The target is a radical SAM protein.

Target sequence: MDTSGYLGDRASDALLADTDLVLLDIKSYDPGGYRRLTGAHLEPTLRFARRLADLGRPVWVRFVLVPGHTDAEENVDGLARFVATLGNVERVDVLPFHRMAAGKYARLGLAFPLAAVRPPDRALLERVHAQFAAHGVTSV

Starting minibinder sequence: QNSSSSMRKYPYRHKGEDYILLIESRDEGNFLSIFDASDPDGDHPLAKVRIADEAAAEGVIEMYFD

Here is the predicted structure of the unmutated complex.
Amino acid sequence: MDTSGYLGDRASDALLADTDLVLLDIKSYDPGGYRRLTGAHLEPTLRFARRLADLGRPVWVRFVLVPGHTDAEENVDGLARFVATLGNVERVDVLPFHRMAAGKYARLGLAFPLAAVRPPDRALLERVHAQFAAHGVTSV
Amino acid sequence: QNSSSSMRKYPYRHKGEDYILLIESRDEGNFLSIFDASDPDGDHPLAKVRIADEAAAEGVIEMYFD
Repeated sequence: MDTSGYLGDRASDALLADTDLVLLDIKSYDPGGYRRLTGAHLEPTLRFARRLADLGRPVWVRFVLVPGHTDAEENVDGLARFVATLGNVERVDVLPFHRMAAGKYARLGLAFPLAAVRPPDRALLERVHAQFAAHGVTSV
Repeated sequence: QNSSSSMRKYPYRHKGEDYILLIESRDEGNFLSIFDASDPDGDHPLAKVRIADEAAAEGVIEMYFD
């Protein structure tokens, strides 16, 4: 029953069995915030994360910390709880927003330009890392 | 000695939304990246997955968008 042409379910299983790194970019756990920052819907990324967890595939999550946009305590706590439930997330990379990156977001045609947003300060970074740690999630 | 790399970009439409799929073949492996069509340079991929070969990308695409 095992053939290389059996692509549907088998291709998905075989590919992910051979996958040694998956990087997921979850910029916001709030669906509206995610849409504003990425132009895409959050649900496909969350569903993909759950399927990877079911397969035991190691995942790294990137979270871009943008003061005033992604830093709400509820947003970070929601993401931390979600990641903790997966069991396969090796770490969360907390990436501080820099103004040099603002042009990339502006090109996405989003409703809020980020050019005036300052990088997170030390207290905000410490709070966000503490929120991940409170759920047993490694963050760097 | 094969130091060359290749990449192919494919527009992909799903449930009224436009994406770009990037398939790369590099010395360190083959990769599929998924990003929103408003991010044509791929600066903010939604997901990036190492794949066994280009043919395996179809299964990952199905899993992501399913």

All structures and changes in binding are computed predictions, and none has been checked by measurement.

## Variant 1: position 36

If tyrosine is introduced in place of the binder's Asp36, binding is predicted to weaken relative to the starting design. Asp36, on strand 3, lies against the target's Gly39 and Ala40. The variant cannot be placed reliably, but a large ring may fit poorly so close to that loop. Asp36 stays.

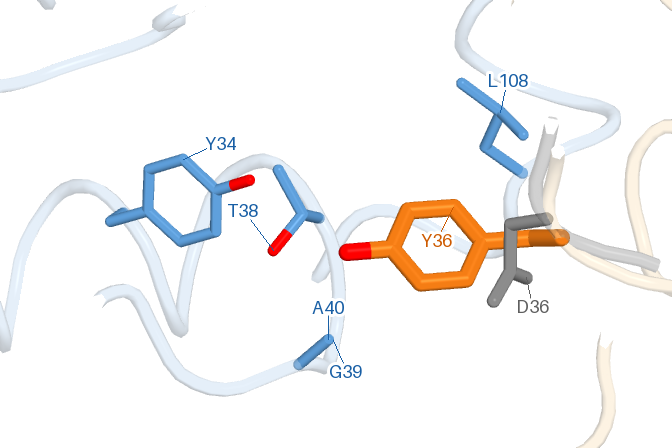
Tyrosine in place of Asp36 near target Thr38, Gly39 and Ala40, with the old side chain gray, the new one orange and target residues blue. In every panel, a dashed line is a polar contact in that particular model; the text goes by what most predictions agree on, which may be fewer bonds.

## Variant 2: positions 36 and 50

The binder takes glutamate in place of Asp36 and aspartate in place of Arg50. What follows is a large predicted loss of binding, with no dependable pose. Arg50, on strand 4, forms a salt bridge with target Asp20, so reversing its charge could turn attraction into repulsion. The longer side chain at 36 may also contribute. Neither is kept.

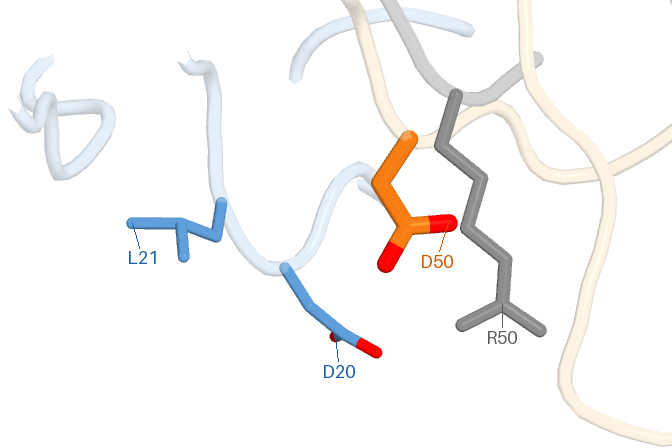
Aspartate in place of Arg50, with target Asp20 and Leu21.

## Variant 3: positions 43, 47 and 64

Asparagine in place of Asp43, lysine in place of Ala47 and histidine in place of Tyr64 are expected to make a much looser binder. Beforehand, Asp43 touches target Lys104, Ala47 and Tyr64 both meet target Phe48, and Tyr64 hydrogen-bonds to target Thr45. The new arrangement is uncertain. Charge and polarity beside Phe48 plausibly spoil a hydrophobic patch, though no single replacement can be blamed. All are dropped.

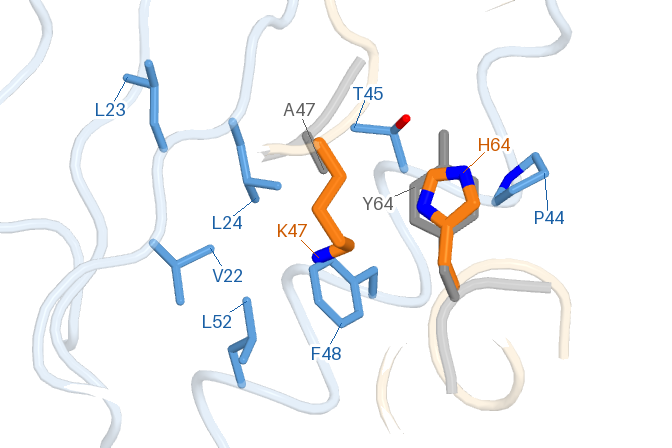
Histidine in place of Tyr64 and lysine in place of Ala47, overlaid on the earlier pose near target Pro44, Thr45 and Phe48.

## Variant 4: position 17

The variant with valine in place of Glu17 is modelled as a severely compromised binder. Glu17, on strand 2, forms a salt bridge with target Arg35 and a hydrogen bond to target His41. Valine's side chain can do neither. Losing all polarity here may be costly in this particular design, but there is no trustworthy pose to confirm it. The replacement is set aside.

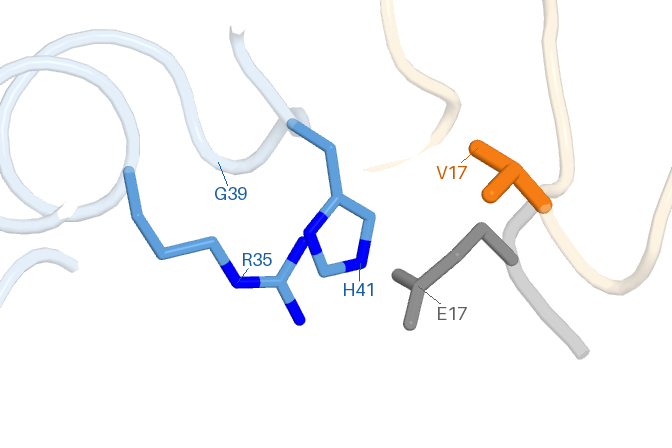
Valine in place of Glu17, overlaid on the earlier pose near target Arg35 and His41.

## Variant 5: positions 43 and 63

With serine in place of Asp43 and isoleucine in place of Met63, the complex is predicted to stay about as strong as before. Ser43 still touches target Lys104. On the helix, Ile63 keeps target Leu16, Phe48 and Arg51 but loses Leu55 and the backbone hydrogen bond to Arg51. Elsewhere, binder Val49 reaches target Thr19, and binder Ala52 gains a backbone hydrogen bond with target Asp18. Gains and losses may cancel, and the starting design remains the best design so far.

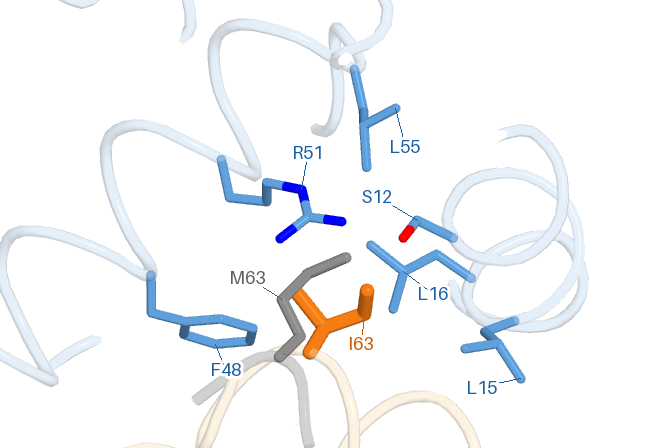
Isoleucine in place of Met63, with target Leu16, Phe48, Arg51 and Leu55.

## Variant 6: position 65

Methionine in place of Phe65, compared with the best design so far, is predicted to reduce affinity sharply. This helix residue only grazes target Arg47, and the variant has no well-defined pose, so the contacts do not explain the loss. Phe65 stays.

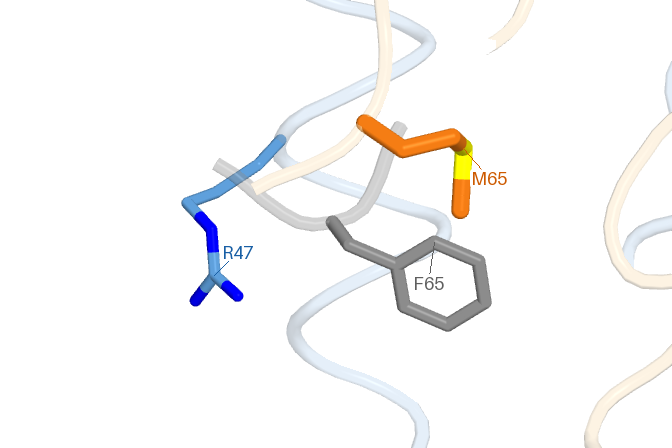
Methionine in place of Phe65, with target Arg47.

## Variant 7: position 65

If tyrosine goes in place of Phe65, binding is expected to weaken greatly. Tyrosine keeps the ring and adds only a hydroxyl, yet the binder's placement again becomes uncertain. Since both a flexible chain and a more polar ring fare badly, Phe65 may support the binder's own fold. It is retained.

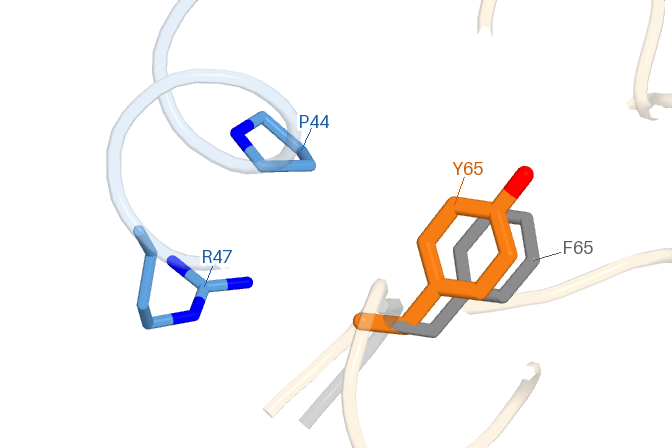
Tyrosine in place of Phe65, overlaid on the earlier pose near target Pro44 and Arg47.

## Variant 8: positions 15 and 36

The binder takes aspartate in place of Lys15 and threonine in place of Asp36. The predicted result is enhanced binding. Lys15, in a loop, has no lasting contact, whereas Asp15 brushes target His41. Thr36 leaves target Gly39 and Ala40 to rest on Thr38 and hydrogen-bond to its backbone, a role suited to a short hydroxyl side chain.

The pose shifts. Binder Ser38 also bonds to that backbone, and binder Tyr19 meets target Ala40. The binder's Asp41, His44 and Leu46 lose target Arg107, Tyr105 and Ala40, respectively. Credit cannot be divided between the replacements, and both are carried forward.

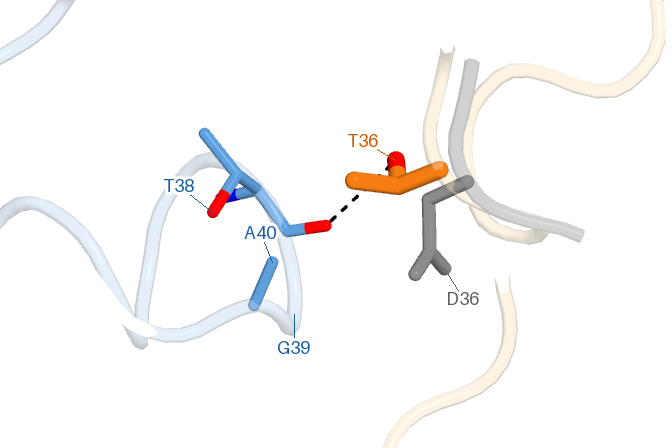
Threonine in place of Asp36, with target Thr38, Gly39 and Ala40.

## Variant 9: positions 26 and 64

Tyrosine in place of Arg26 and serine in place of Tyr64 are expected to give a far looser binder than the best design so far. Arg26, on strand 2, forms a salt bridge with target Asp13, while Tyr64 covers target Pro44, Thr45 and Phe48. No reliable pose emerges. Losing the charge, the broad aromatic surface or both could be responsible, and neither replacement is kept.

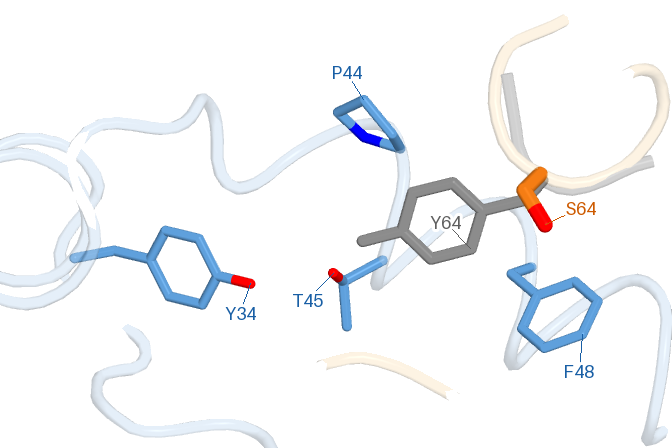
Serine in place of Tyr64, overlaid on the earlier pose near target Pro44, Thr45 and Phe48.

## Variant 10: position 63

The variant with leucine in place of Met63 is modelled as a compromised binder. Leucine keeps target Phe48 and Arg51 but exchanges Leu55 for Leu52. Farther off, binder Thr36 and Ser38 lose contacts with target Thr38, and binder Tyr19 leaves target Ala40. New contacts, including those with target Tyr105 and Leu108, apparently do not compensate. The branched side chain may seat the helix differently. Met63 stays.

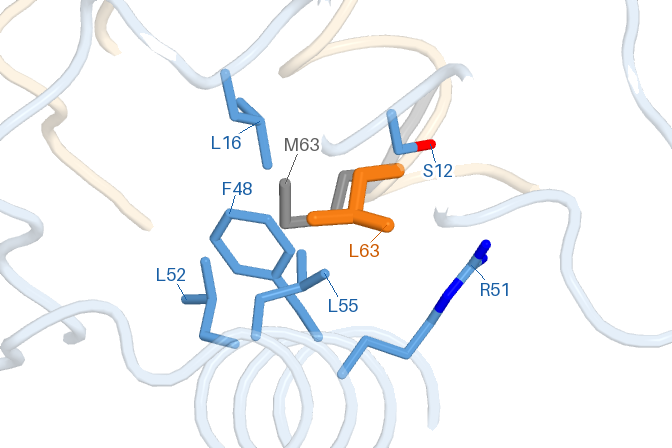
Leucine in place of Met63, with the old binder overlaid on the new pose near target Phe48, Arg51, Leu52 and Leu55.

## Variant 11: positions 46, 60 and 63

Owing to isoleucine in place of Leu46, methionine in place of Val60 and isoleucine in place of Met63, the complex is predicted to weaken. Met60 and Ile63 both gain target Leu15 and Leu16, but the pose shifts. Ile63 loses target Leu55 and the backbone bond to Arg51, Ile46 loses target Thr38, and binder Ala47 leaves target Phe48. Extra hydrophobic contact along the helix may come at the expense of strand 4. None is kept.

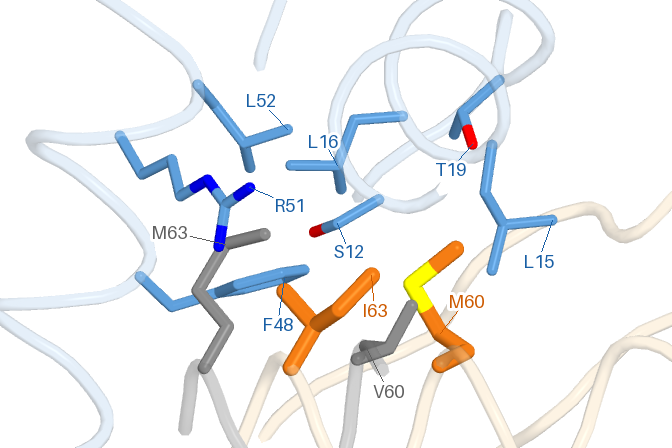
Isoleucine in place of Met63 and methionine in place of Val60, with target Leu15, Leu16 and Phe48.

## Variant 12: position 17

Asparagine in place of Glu17, compared with the best design so far, is predicted to enhance affinity. The salt bridge with target Arg35 disappears, while Asn17 settles against target Ala40 and hydrogen-bonds to His41. In the current pose, a shorter side chain fitting this loop seems to matter more than charge. Asn17 is carried forward.

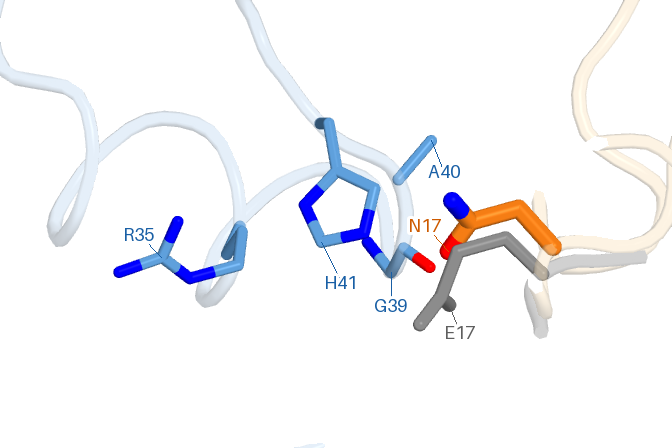
Asparagine in place of Glu17, with target Arg35, Ala40 and His41.

## Variant 13: position 46

If phenylalanine is introduced in place of Leu46, binding is predicted to improve. Leu46, on strand 4, now offers only a backbone hydrogen bond with target Asp25. Phenylalanine keeps it and lays its ring against target Tyr34, Thr38 and Ala40, probably filling space that leucine leaves open. Binder Asp39 also gains target Leu108, while binder Arg50 loses a hydrogen bond to target Thr19. Phe46 is carried forward.

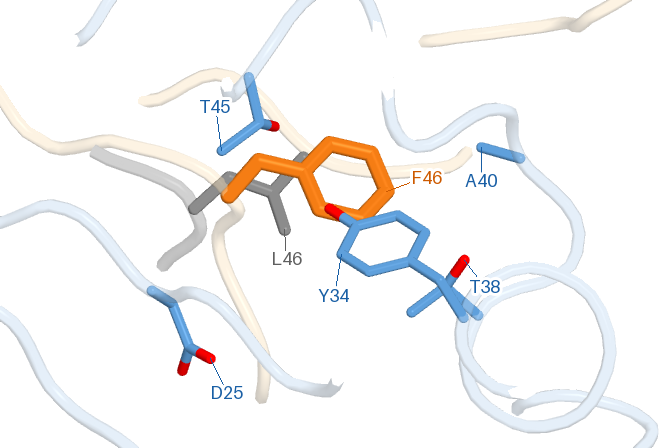
Phenylalanine in place of Leu46, with target Asp25, Tyr34, Thr38 and Ala40.

## Variant 14: positions 5, 48 and 66

The binder takes leucine in place of Ser5, threonine in place of Lys48 and asparagine in place of Asp66. What follows is a predicted impairment of binding. Position 5 makes no lasting contact either way. Thr48 keeps the backbone pairing with target Leu23 but loses the salt bridge to target Asp13 and the contact with Leu16. Asn66 loses the backbone bond to target Arg51. The cause is not isolated, and all are dropped.

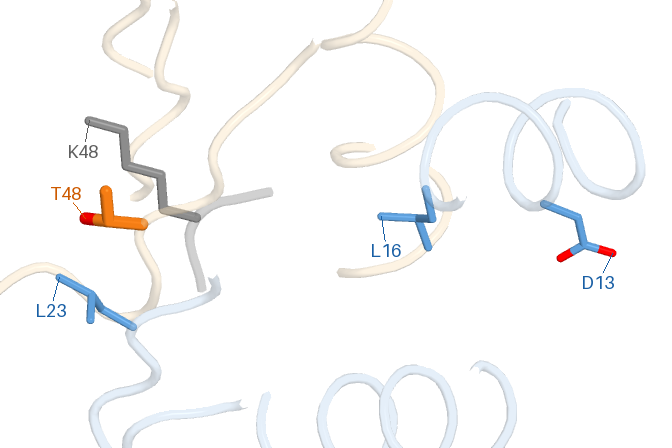
Threonine in place of Lys48, with target Asp13, Leu16 and Leu23.

## Variant 15: positions 17, 44 and 66

Valine in place of Asn17, aspartate in place of His44 and asparagine in place of Asp66 are expected to make a tighter binder. His44, in a loop, only skims the target, whereas Asp44 forms a salt bridge with target Lys104. This may outweigh its closeness to the like-charged target Asp25. Val17 keeps target Ala40 but loses His41, and Asn66 retains the backbone bond to target Arg51.

Valine at 17 fares badly in variant 4, so its effect seems to depend on the pose or the accompanying replacements. All three are carried forward, with none individually credited.

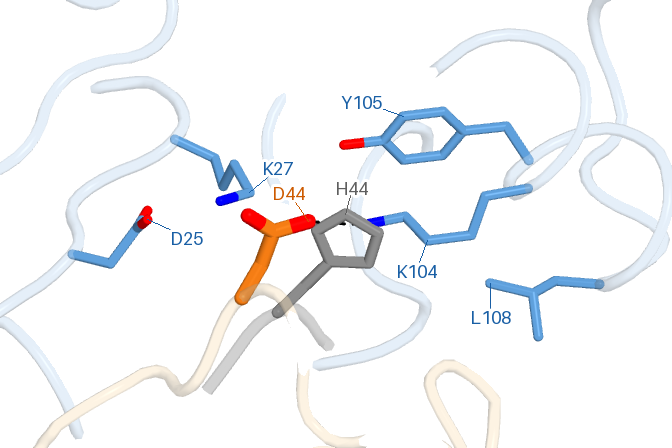
Aspartate in place of His44, with target Asp25, Lys27 and Lys104.

## Variant 16: positions 28, 46 and 64

The variant with arginine in place of Glu28, leucine in place of Phe46 and phenylalanine in place of Tyr64 is modelled as roughly equivalent to the best design so far. Arg28, in a loop, gives up a salt bridge with target Arg10 but removes a like charge beside target Asp13. Leu46 loses the ring's contacts, and Phe64 keeps target Pro44 and Phe48 while losing Thr45. Reduced repulsion and a regained bond from binder Thr36 to target Thr38 may offset the losses. None is adopted.

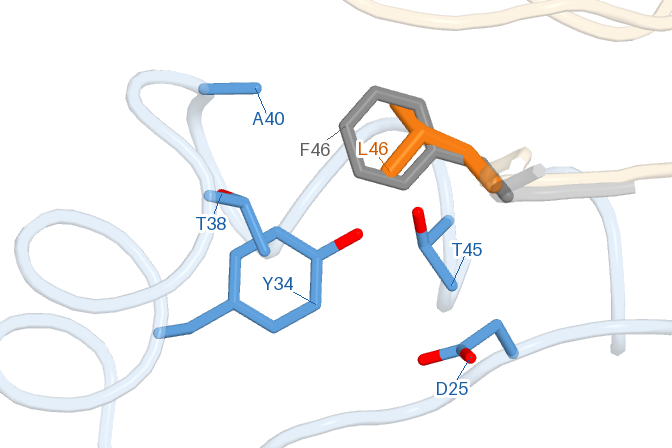
Leucine in place of Phe46, with target Tyr34, Thr38 and Ala40.

## Variant 17: position 48

With threonine in place of Lys48, the complex is predicted to remain about as strong. Thr48 keeps the backbone pairing with target Leu23 and leans against that residue, giving up target Asp13 and Leu16. Binder Arg26 also loses its salt bridge to target Asp13. These charge pairs therefore seem dispensable here, and threonine alone may not account for variant 14. Lys48 stays.

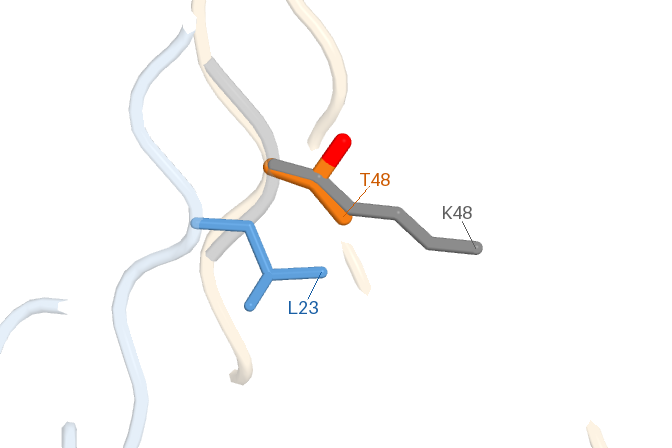
Threonine in place of Lys48, with the old binder overlaid on the new pose near target Leu23.

## What the predictions favor

The best design overall is variant 15, predicted to bind far better than the start. It carries Asp15, Val17, Thr36, Asp44, Phe46 and Asn66.

Final sequence: QNSSSSMRKYPYRHDGVDYILLIESRDEGNFLSIFTASDPDGDDPFAKVRIADEAAAEGVIEMYFN

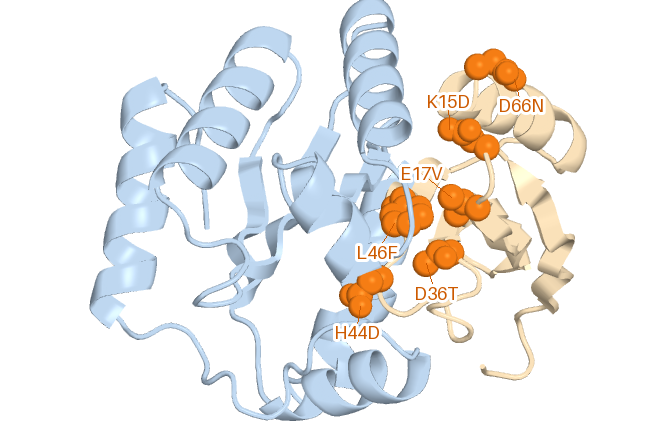
The whole final complex, with the target pale blue, the binder pale orange and side chains that differ from the start as orange spheres.

The predictions favor a binder strand whose backbone pairs with target Asp25 and Leu23 through positions 46 and 48. Phenylalanine is preferred at 46, while 48 accepts lysine or threonine. Around target Phe48, they favor a hydrophobic cluster of binder Ala47, Val49, Val60 and Met63 with a tyrosine or perhaps phenylalanine ring at 64. Compact residues suit the target's stretch from Thr38 to His41: threonine at 36 and asparagine at 17, or valine at 17 in the later setting. Aspartate at 44 can pair with target Lys104, although it, like Thr36 and Val17, is favored only in combined replacements.

The predictions argue against tyrosine at 36, leucine at 63 and replacing Phe65, however slight its contact. With less certainty, because other replacements accompany them, they also argue against lysine at 47, aspartate at 50 and smaller polar side chains at 64.